The target is an ArsR-family transcription regulator from Lactobacillaceae, and the sequence used here may be just one domain of it. The site is largely helical, with adjoining strand and loop residues, and the binder is a 112-residue nanobody (VHH).

Target sequence: MVSSEEALQEFRETIPIFEVLADERRQQIMIELSQHAQGMTVGELTERMHISQPAVSHQLKTLKERHFVAVEHQGTRNYYRVTFDAPLTQVEHLIHTLKADLELKPYLH

Starting nanobody: EVQLVESGGGLVQAGGSLRLSCVASGITLSGGLNAWYRQPPGNERDWVATIYRDAISYADSVKGRFTVSRDNAKNTLYLQMNSLEPEDTATYYCWDQRNNIWGQGTLVTVSS

Residues are numbered sequentially along each chain, without an antibody numbering scheme. Every structure and binding effect described here is predicted by computation, and none comes from an experiment.

At the start, the binder's CDR2 lies against target residues E10, E13, T89, Q90 and H93. CDR1 meets A86 and Q90, CDR3 reaches H67 and Q90, and the framework touches H67, R81 and D85. Each mutant is made from the best design so far, called the parent, and compared with it. Edits always refer to binder residues.

We begin with Y52→K in CDR2. The parent's tyrosine rests against target E10, Q90 and H93 and hydrogen-bonds to E13. Predicted binding by this mutant trails the parent's by a wide margin, and no reliable bound structure emerges. A lysine might seem to suit the nearby glutamates, but its thin, flexible chain probably cannot replace the ring's broad surface.

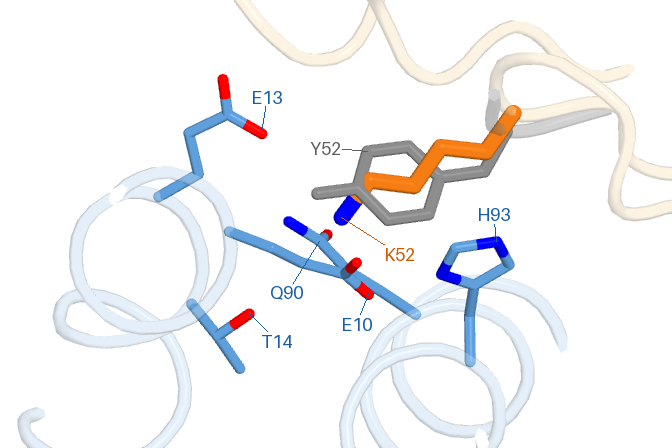
Y52→K overlaid on the parent's pose near target E10, E13, Q90 and H93, with the old side chain gray, the new one orange and target residues blue. These views use one predicted model apiece and draw its polar contacts as dashes; the discussion ignores those that don't recur across predictions.

W95→Q/Q97→S changes two CDR3 residues: W95 lies against target H67, and Q97 hydrogen-bonds to target Q90. The predicted verdict is a badly impaired binder, whose placement is uncertain. Both side chains shrink, so lost ring packing, a lost hydrogen bond or both could be responsible.

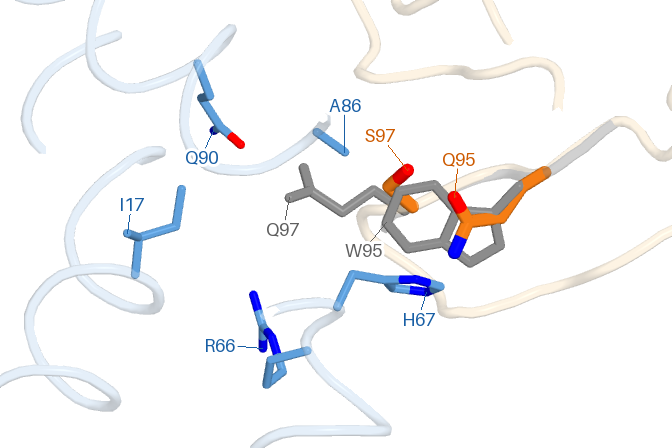
W95→Q/Q97→S on the parent's pose, near target H67, A86 and Q90.

Y52→R/R53→E replaces the tyrosine along with its neighbor R53, which touches target E10 and H93 and forms a salt bridge with E13. Versus the parent, this mutant is predicted to bind about equally well, though in a different pose. R52 now takes the salt bridge to E13 and both touches and hydrogen-bonds to target Q9, while E53 makes no lasting contact. The positive charge seems to have moved over by one position, and a similar outcome conceals a different interface. The parent is kept.

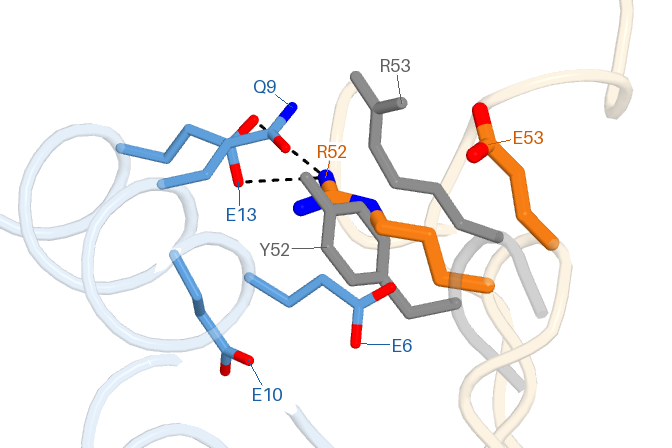
Y52→R/R53→E, with the parent laid onto the new pose, near target Q9, E10 and E13.

L33→F alters a CDR1 leucine that sits against target A86 and Q90. The model expects binding to rise sharply, and this mutant becomes the parent. F33 touches the same residues, perhaps covering the small alanine and the glutamine more fully with its flat ring. Farther off, binder framework residue N43 gains contact with target E72 and H73, including a hydrogen bond to the H73 backbone. Part of the benefit may therefore come from how the whole nanobody sits.

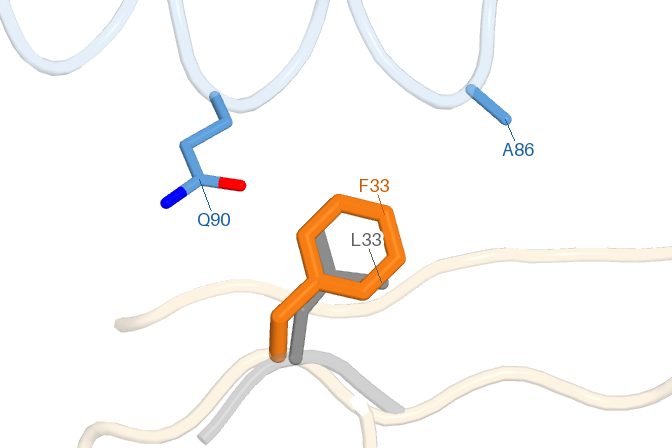
L33→F beside target A86 and Q90.

Y52→H puts a smaller aromatic ring where tyrosine meets target E10, E13, Q90 and H93. Computed binding falls far short of the parent's, and the complex cannot be modelled with confidence. Histidine can stack and hydrogen-bond, but it may be too short to span this patch.

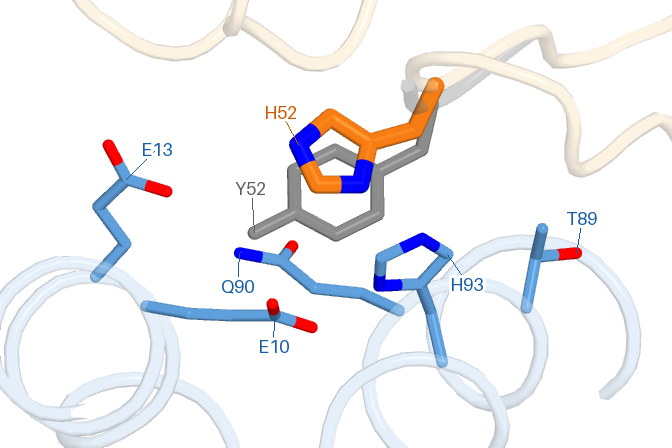
Y52→H on the parent's pose, near target E10, E13, Q90 and H93.

S57→N edits a CDR2 serine that touches target T89 and hydrogen-bonds to it. The prediction is a much weaker binder with no dependable docking position. Asparagine is also polar, so the likelier difficulty is fitting a longer side chain into a close contact.

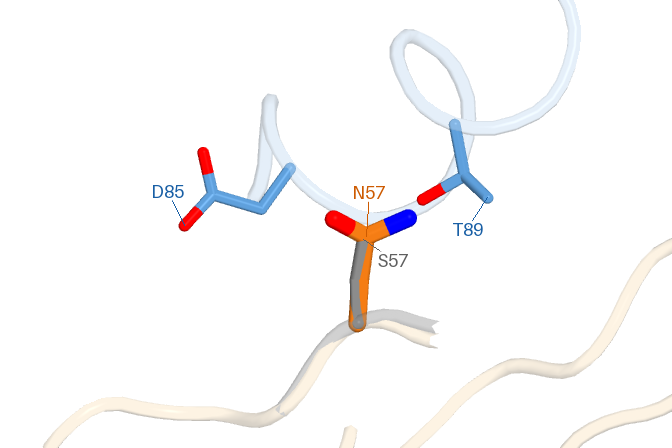
S57→N on the parent's pose, near target D85 and T89.

Y52→N offers a short amide to the tyrosine's partners, target E10, E13, Q90 and H93. Against the parent, it is predicted to bind far worse, and its orientation is unresolved. The ability to hydrogen-bond apparently does not make up for lost reach and ring surface.

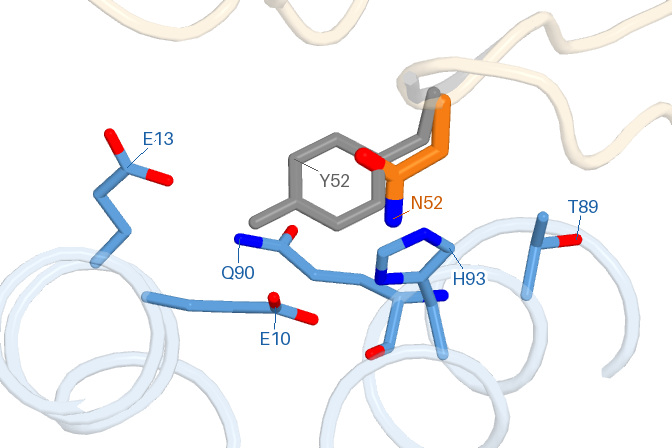
Y52→N on the parent's pose, near target E10, E13, Q90 and H93.

I56→P changes a CDR2 residue that only grazes target T89. The model expects binding to drop steeply and finds no convincing complex. So slight a contact does not explain this. Proline restricts the backbone and removes its amide hydrogen, which could disturb neighbors such as binder S57.

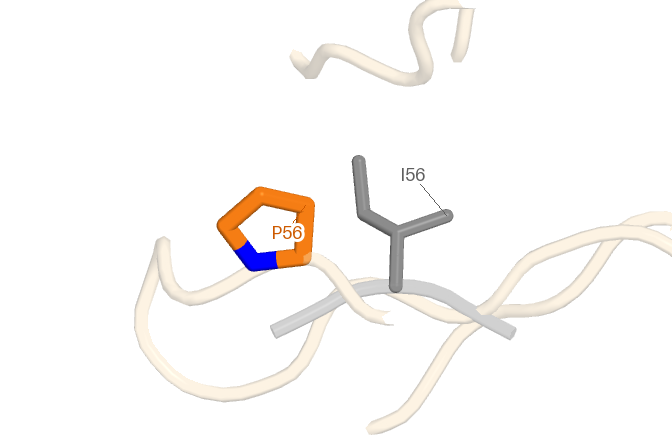
I56→P, with no target residue close enough to be drawn.

W95→T removes the CDR3 indole that rests on target H67. Predicted binding lags far behind the parent's, with no trustworthy pose. This time the position is edited alone, so we can infer that the tryptophan matters, whether by covering H67 or by supporting CDR3.

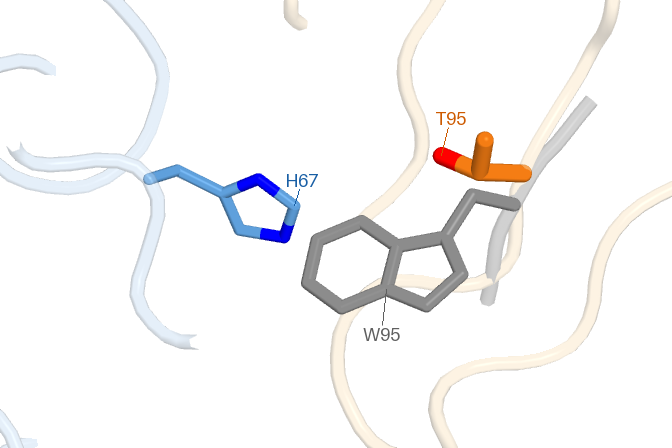
W95→T beside target H67.

Y52→Q tries a longer amide in place of the ring that contacts target E10, E13, Q90 and H93. The computed verdict is again a severely impaired binder that cannot be placed reliably. Glutamine reaches farther than asparagine, but presumably still lacks the shape this patch needs.

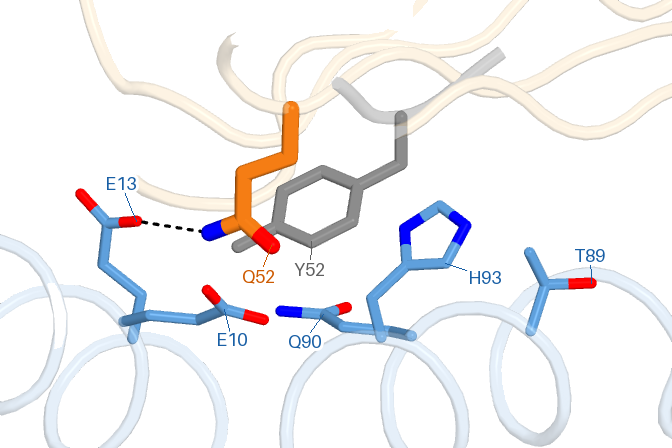
Y52→Q near target E10, E13, Q90 and H93.

S57→T/Y58→D changes the serine bonded to target T89 and a CDR2 tyrosine with no persistent target contact. Relative to the parent, the mutant is predicted to bind much worse, and its bound arrangement is unclear. Threonine keeps a hydroxyl but adds a methyl that may crowd the contact, while aspartate removes a ring and adds negative charge facing an acidic site. We cannot separate these effects.

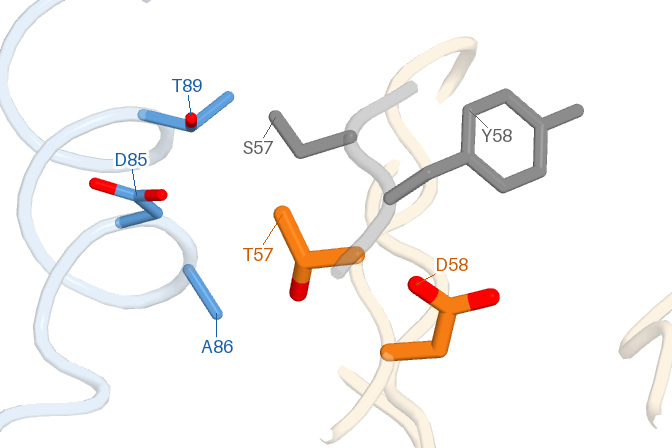
S57→T/Y58→D near target D85, A86 and T89.

R53→W replaces a CDR2 arginine that, in this parent, touches target E10 and H93 and forms salt bridges with E10 and E13. The model expects binding to rise, and the mutant becomes the parent. W53 gives up the salt bridges, keeps H93 and reaches target V2 and E6. Exposed salt bridges often contribute little because water competes for the charges, so burying an indole against valine and histidine may be the better trade.

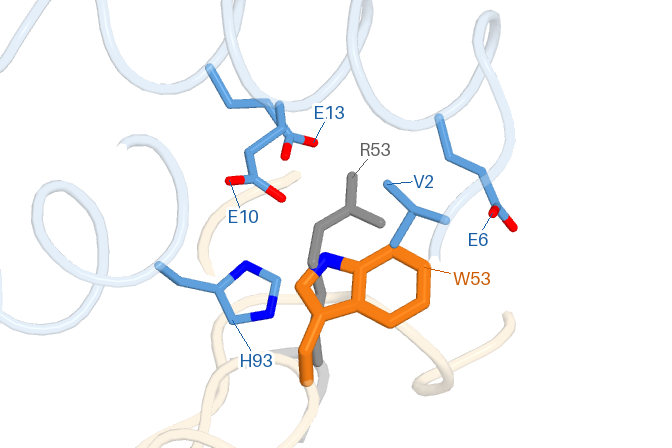
R53→W among target V2, E6, E10, E13 and H93.

Y52→H is now tried next to W53, with the tyrosine still contacting target E10, E13, Q90 and H93. Its predicted binding is far below the parent's, and no well-defined complex appears. The neighboring tryptophan does not seem to compensate for the smaller ring.

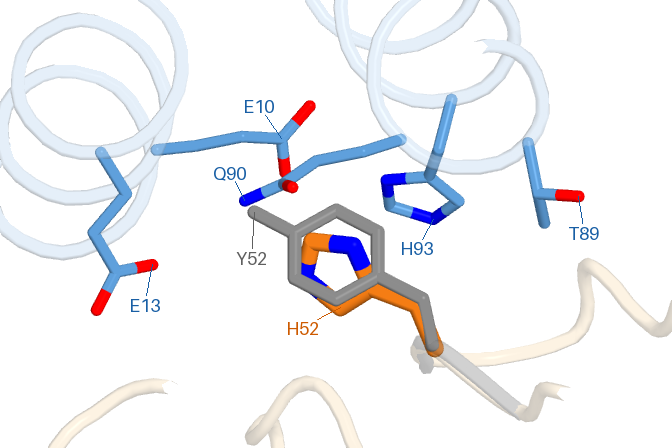
Y52→H on the W53 parent's pose, near target E10, E13, Q90 and H93.

S57→N also returns, replacing the serine that hydrogen-bonds to target T89. The predicted verdict is a greatly weakened binder, although here its contacts can be read. N57 touches target D85 and hydrogen-bonds to its backbone, as well as to T89 and E92, and binder Y37 picks up target H67. However, binder F33 loses target A86, and W53 loses E6. The larger residue may shift the nanobody enough to loosen packing elsewhere, so extra hydrogen bonds need not mean a better design.

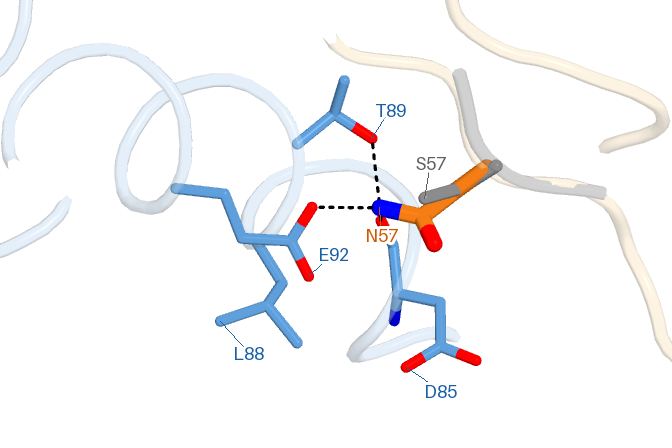
S57→N near target D85, T89 and E92.

Y52→F removes only the hydroxyl from the tyrosine that lies against target E10, Q90 and H93 and bonds to E13. Versus the parent, it is predicted to bind far worse, with no settled pose. A ring alone is thus insufficient in this parent, and the hydroxyl probably matters as a polar tip among the glutamates.

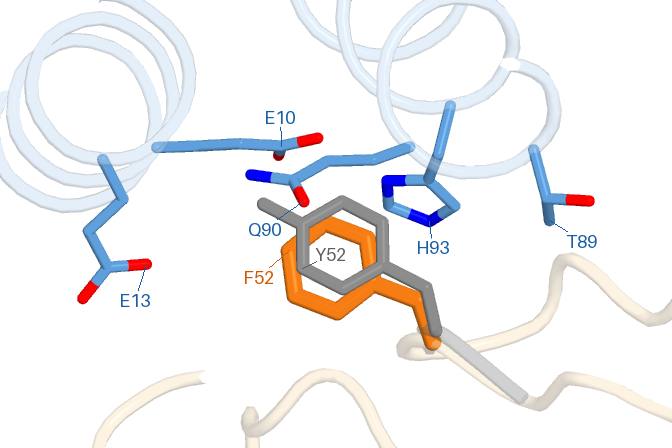
Y52→F near target E10, E13, Q90 and H93.

F33→I/W95→L swaps two aromatics for aliphatic residues, one facing target A86 and Q90 and the other facing H67. The model expects binding to fall heavily and cannot dock the mutant with any certainty. Either edit could be responsible, though earlier mutants suggest that both positions prefer large, flat side chains.

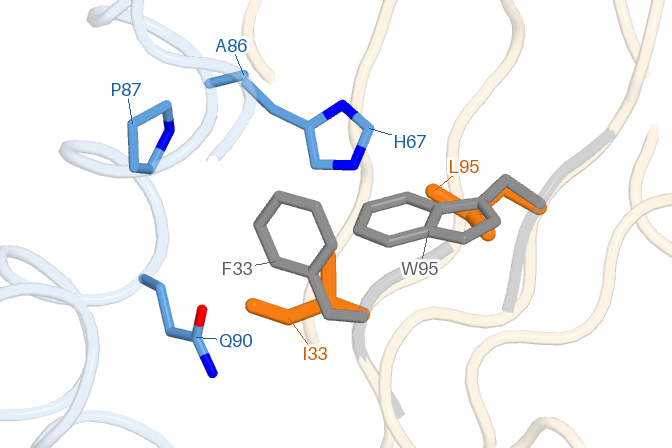
F33→I/W95→L on the parent's pose, near target H67, A86 and Q90.

A55→W/I56→T edits a CDR2 alanine touching target H93 and the isoleucine that brushes T89. Predicted binding surpasses the parent's, and both edits are carried forward. W55 spreads across target E92, H93 and H96, T56 has no regular partner, and binder T50 loses its contact with T89. The indole's wider coverage of the helix is a plausible explanation, but neither edit is tested alone.

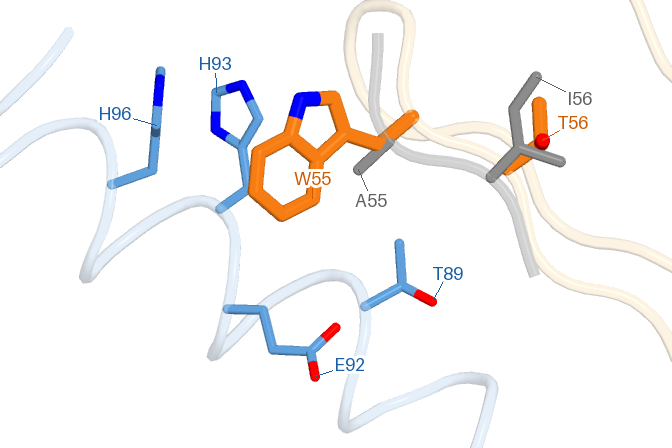
A55→W/I56→T near target T89, E92, H93 and H96.

Y52→H/S57→N combines two familiar edits. In this parent, Y52 lies against target E10, Q90 and H93 without its earlier bond to E13, and S57 bonds to T89. The prediction is a strongly impaired binder. H52 keeps Q90 and H93 but loses E10, while N57 bonds to T89 and the backbone of target D85. Each edit was unfavorable alone in earlier parents, so both may contribute.

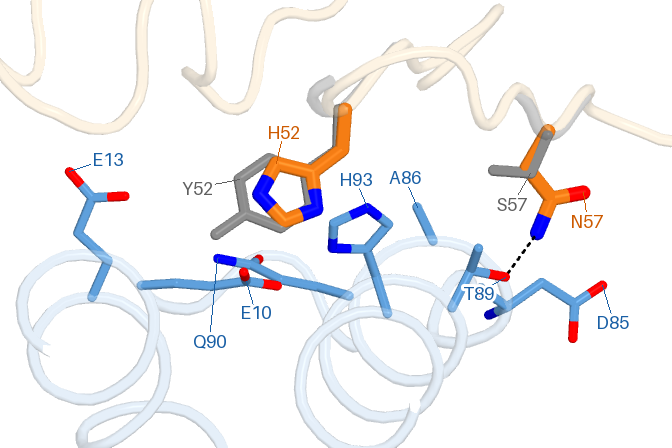
Y52→H/S57→N near target E10, D85, T89, Q90 and H93.

Y52→H/N100→D changes the tyrosine on target E10, Q90 and H93 and a CDR3 asparagine that has no stable target contact. Compared with the parent, it is predicted to bind far worse. H52 retains only H93, and D100 finds no partner either. Binder D60 is no longer close to the like-charged target D85, but any relief appears insufficient. Reduced packing at position 52 fits the other histidine mutants, although D100 may play a part.

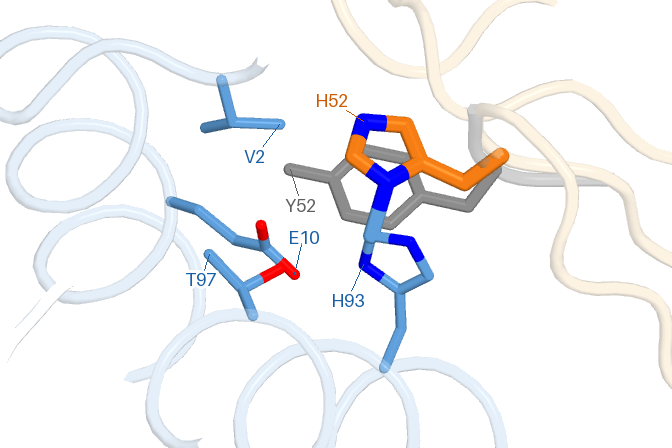
Y52→H, with the parent laid onto the new pose, near target V2, E10 and H93.

The best design overall carries L33→F/R53→W/A55→W/I56→T. It is predicted to bind far better than the starting nanobody, and its interface is modelled with confidence.

Final sequence: EVQLVESGGGLVQAGGSLRLSCVASGITLSGGFNAWYRQPPGNERDWVATIYWDWTSYADSVKGRFTVSRDNAKNTLYLQMNSLEPEDTATYYCWDQRNNIWGQGTLVTVSS

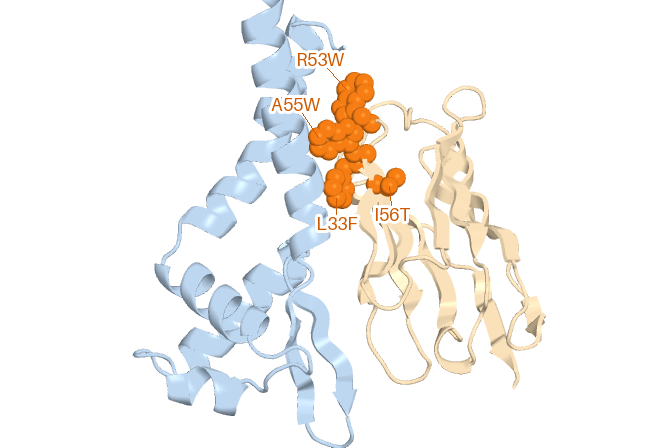
The whole final complex, with the target pale blue, the binder pale orange and side chains that differ from the start as orange spheres.

For this target, the predictions favor broad aromatic side chains laid over its helices. On the binder, that means phenylalanine at 33 against target A86 and Q90, tryptophan at 53 against V2 and H93, and probably tryptophan at 55, tested only with T56, against E92, H93 and H96. They favor keeping tyrosine at 52 against E10, Q90 and H93, tryptophan at 95 against H67, and a small serine at 57 bonded to T89.

Other contacts surround this core, though none is tested on its own. In CDR3, Q97 bonds to target Q90 and R98 pairs with E13. In the framework, Y37 and W102 meet target H67, W47 covers T83, D85 and A86, N43 and E44 engage the strand around H73, and E44 and D46 form salt bridges with K64 and R81. Binder D60 remains near target D85, a possible repulsion that no edit at position 60 has probed.

The predictions argue against replacing Y52: every single substitution tried there fares far worse, and arginine only breaks even alongside E53 in a different pose. They also disfavor shrinking W95, enlarging S57 and putting proline at 56. Despite the site's many acidic residues, they tend to reward well-fitted ring surface over added charges or hydrogen bonds.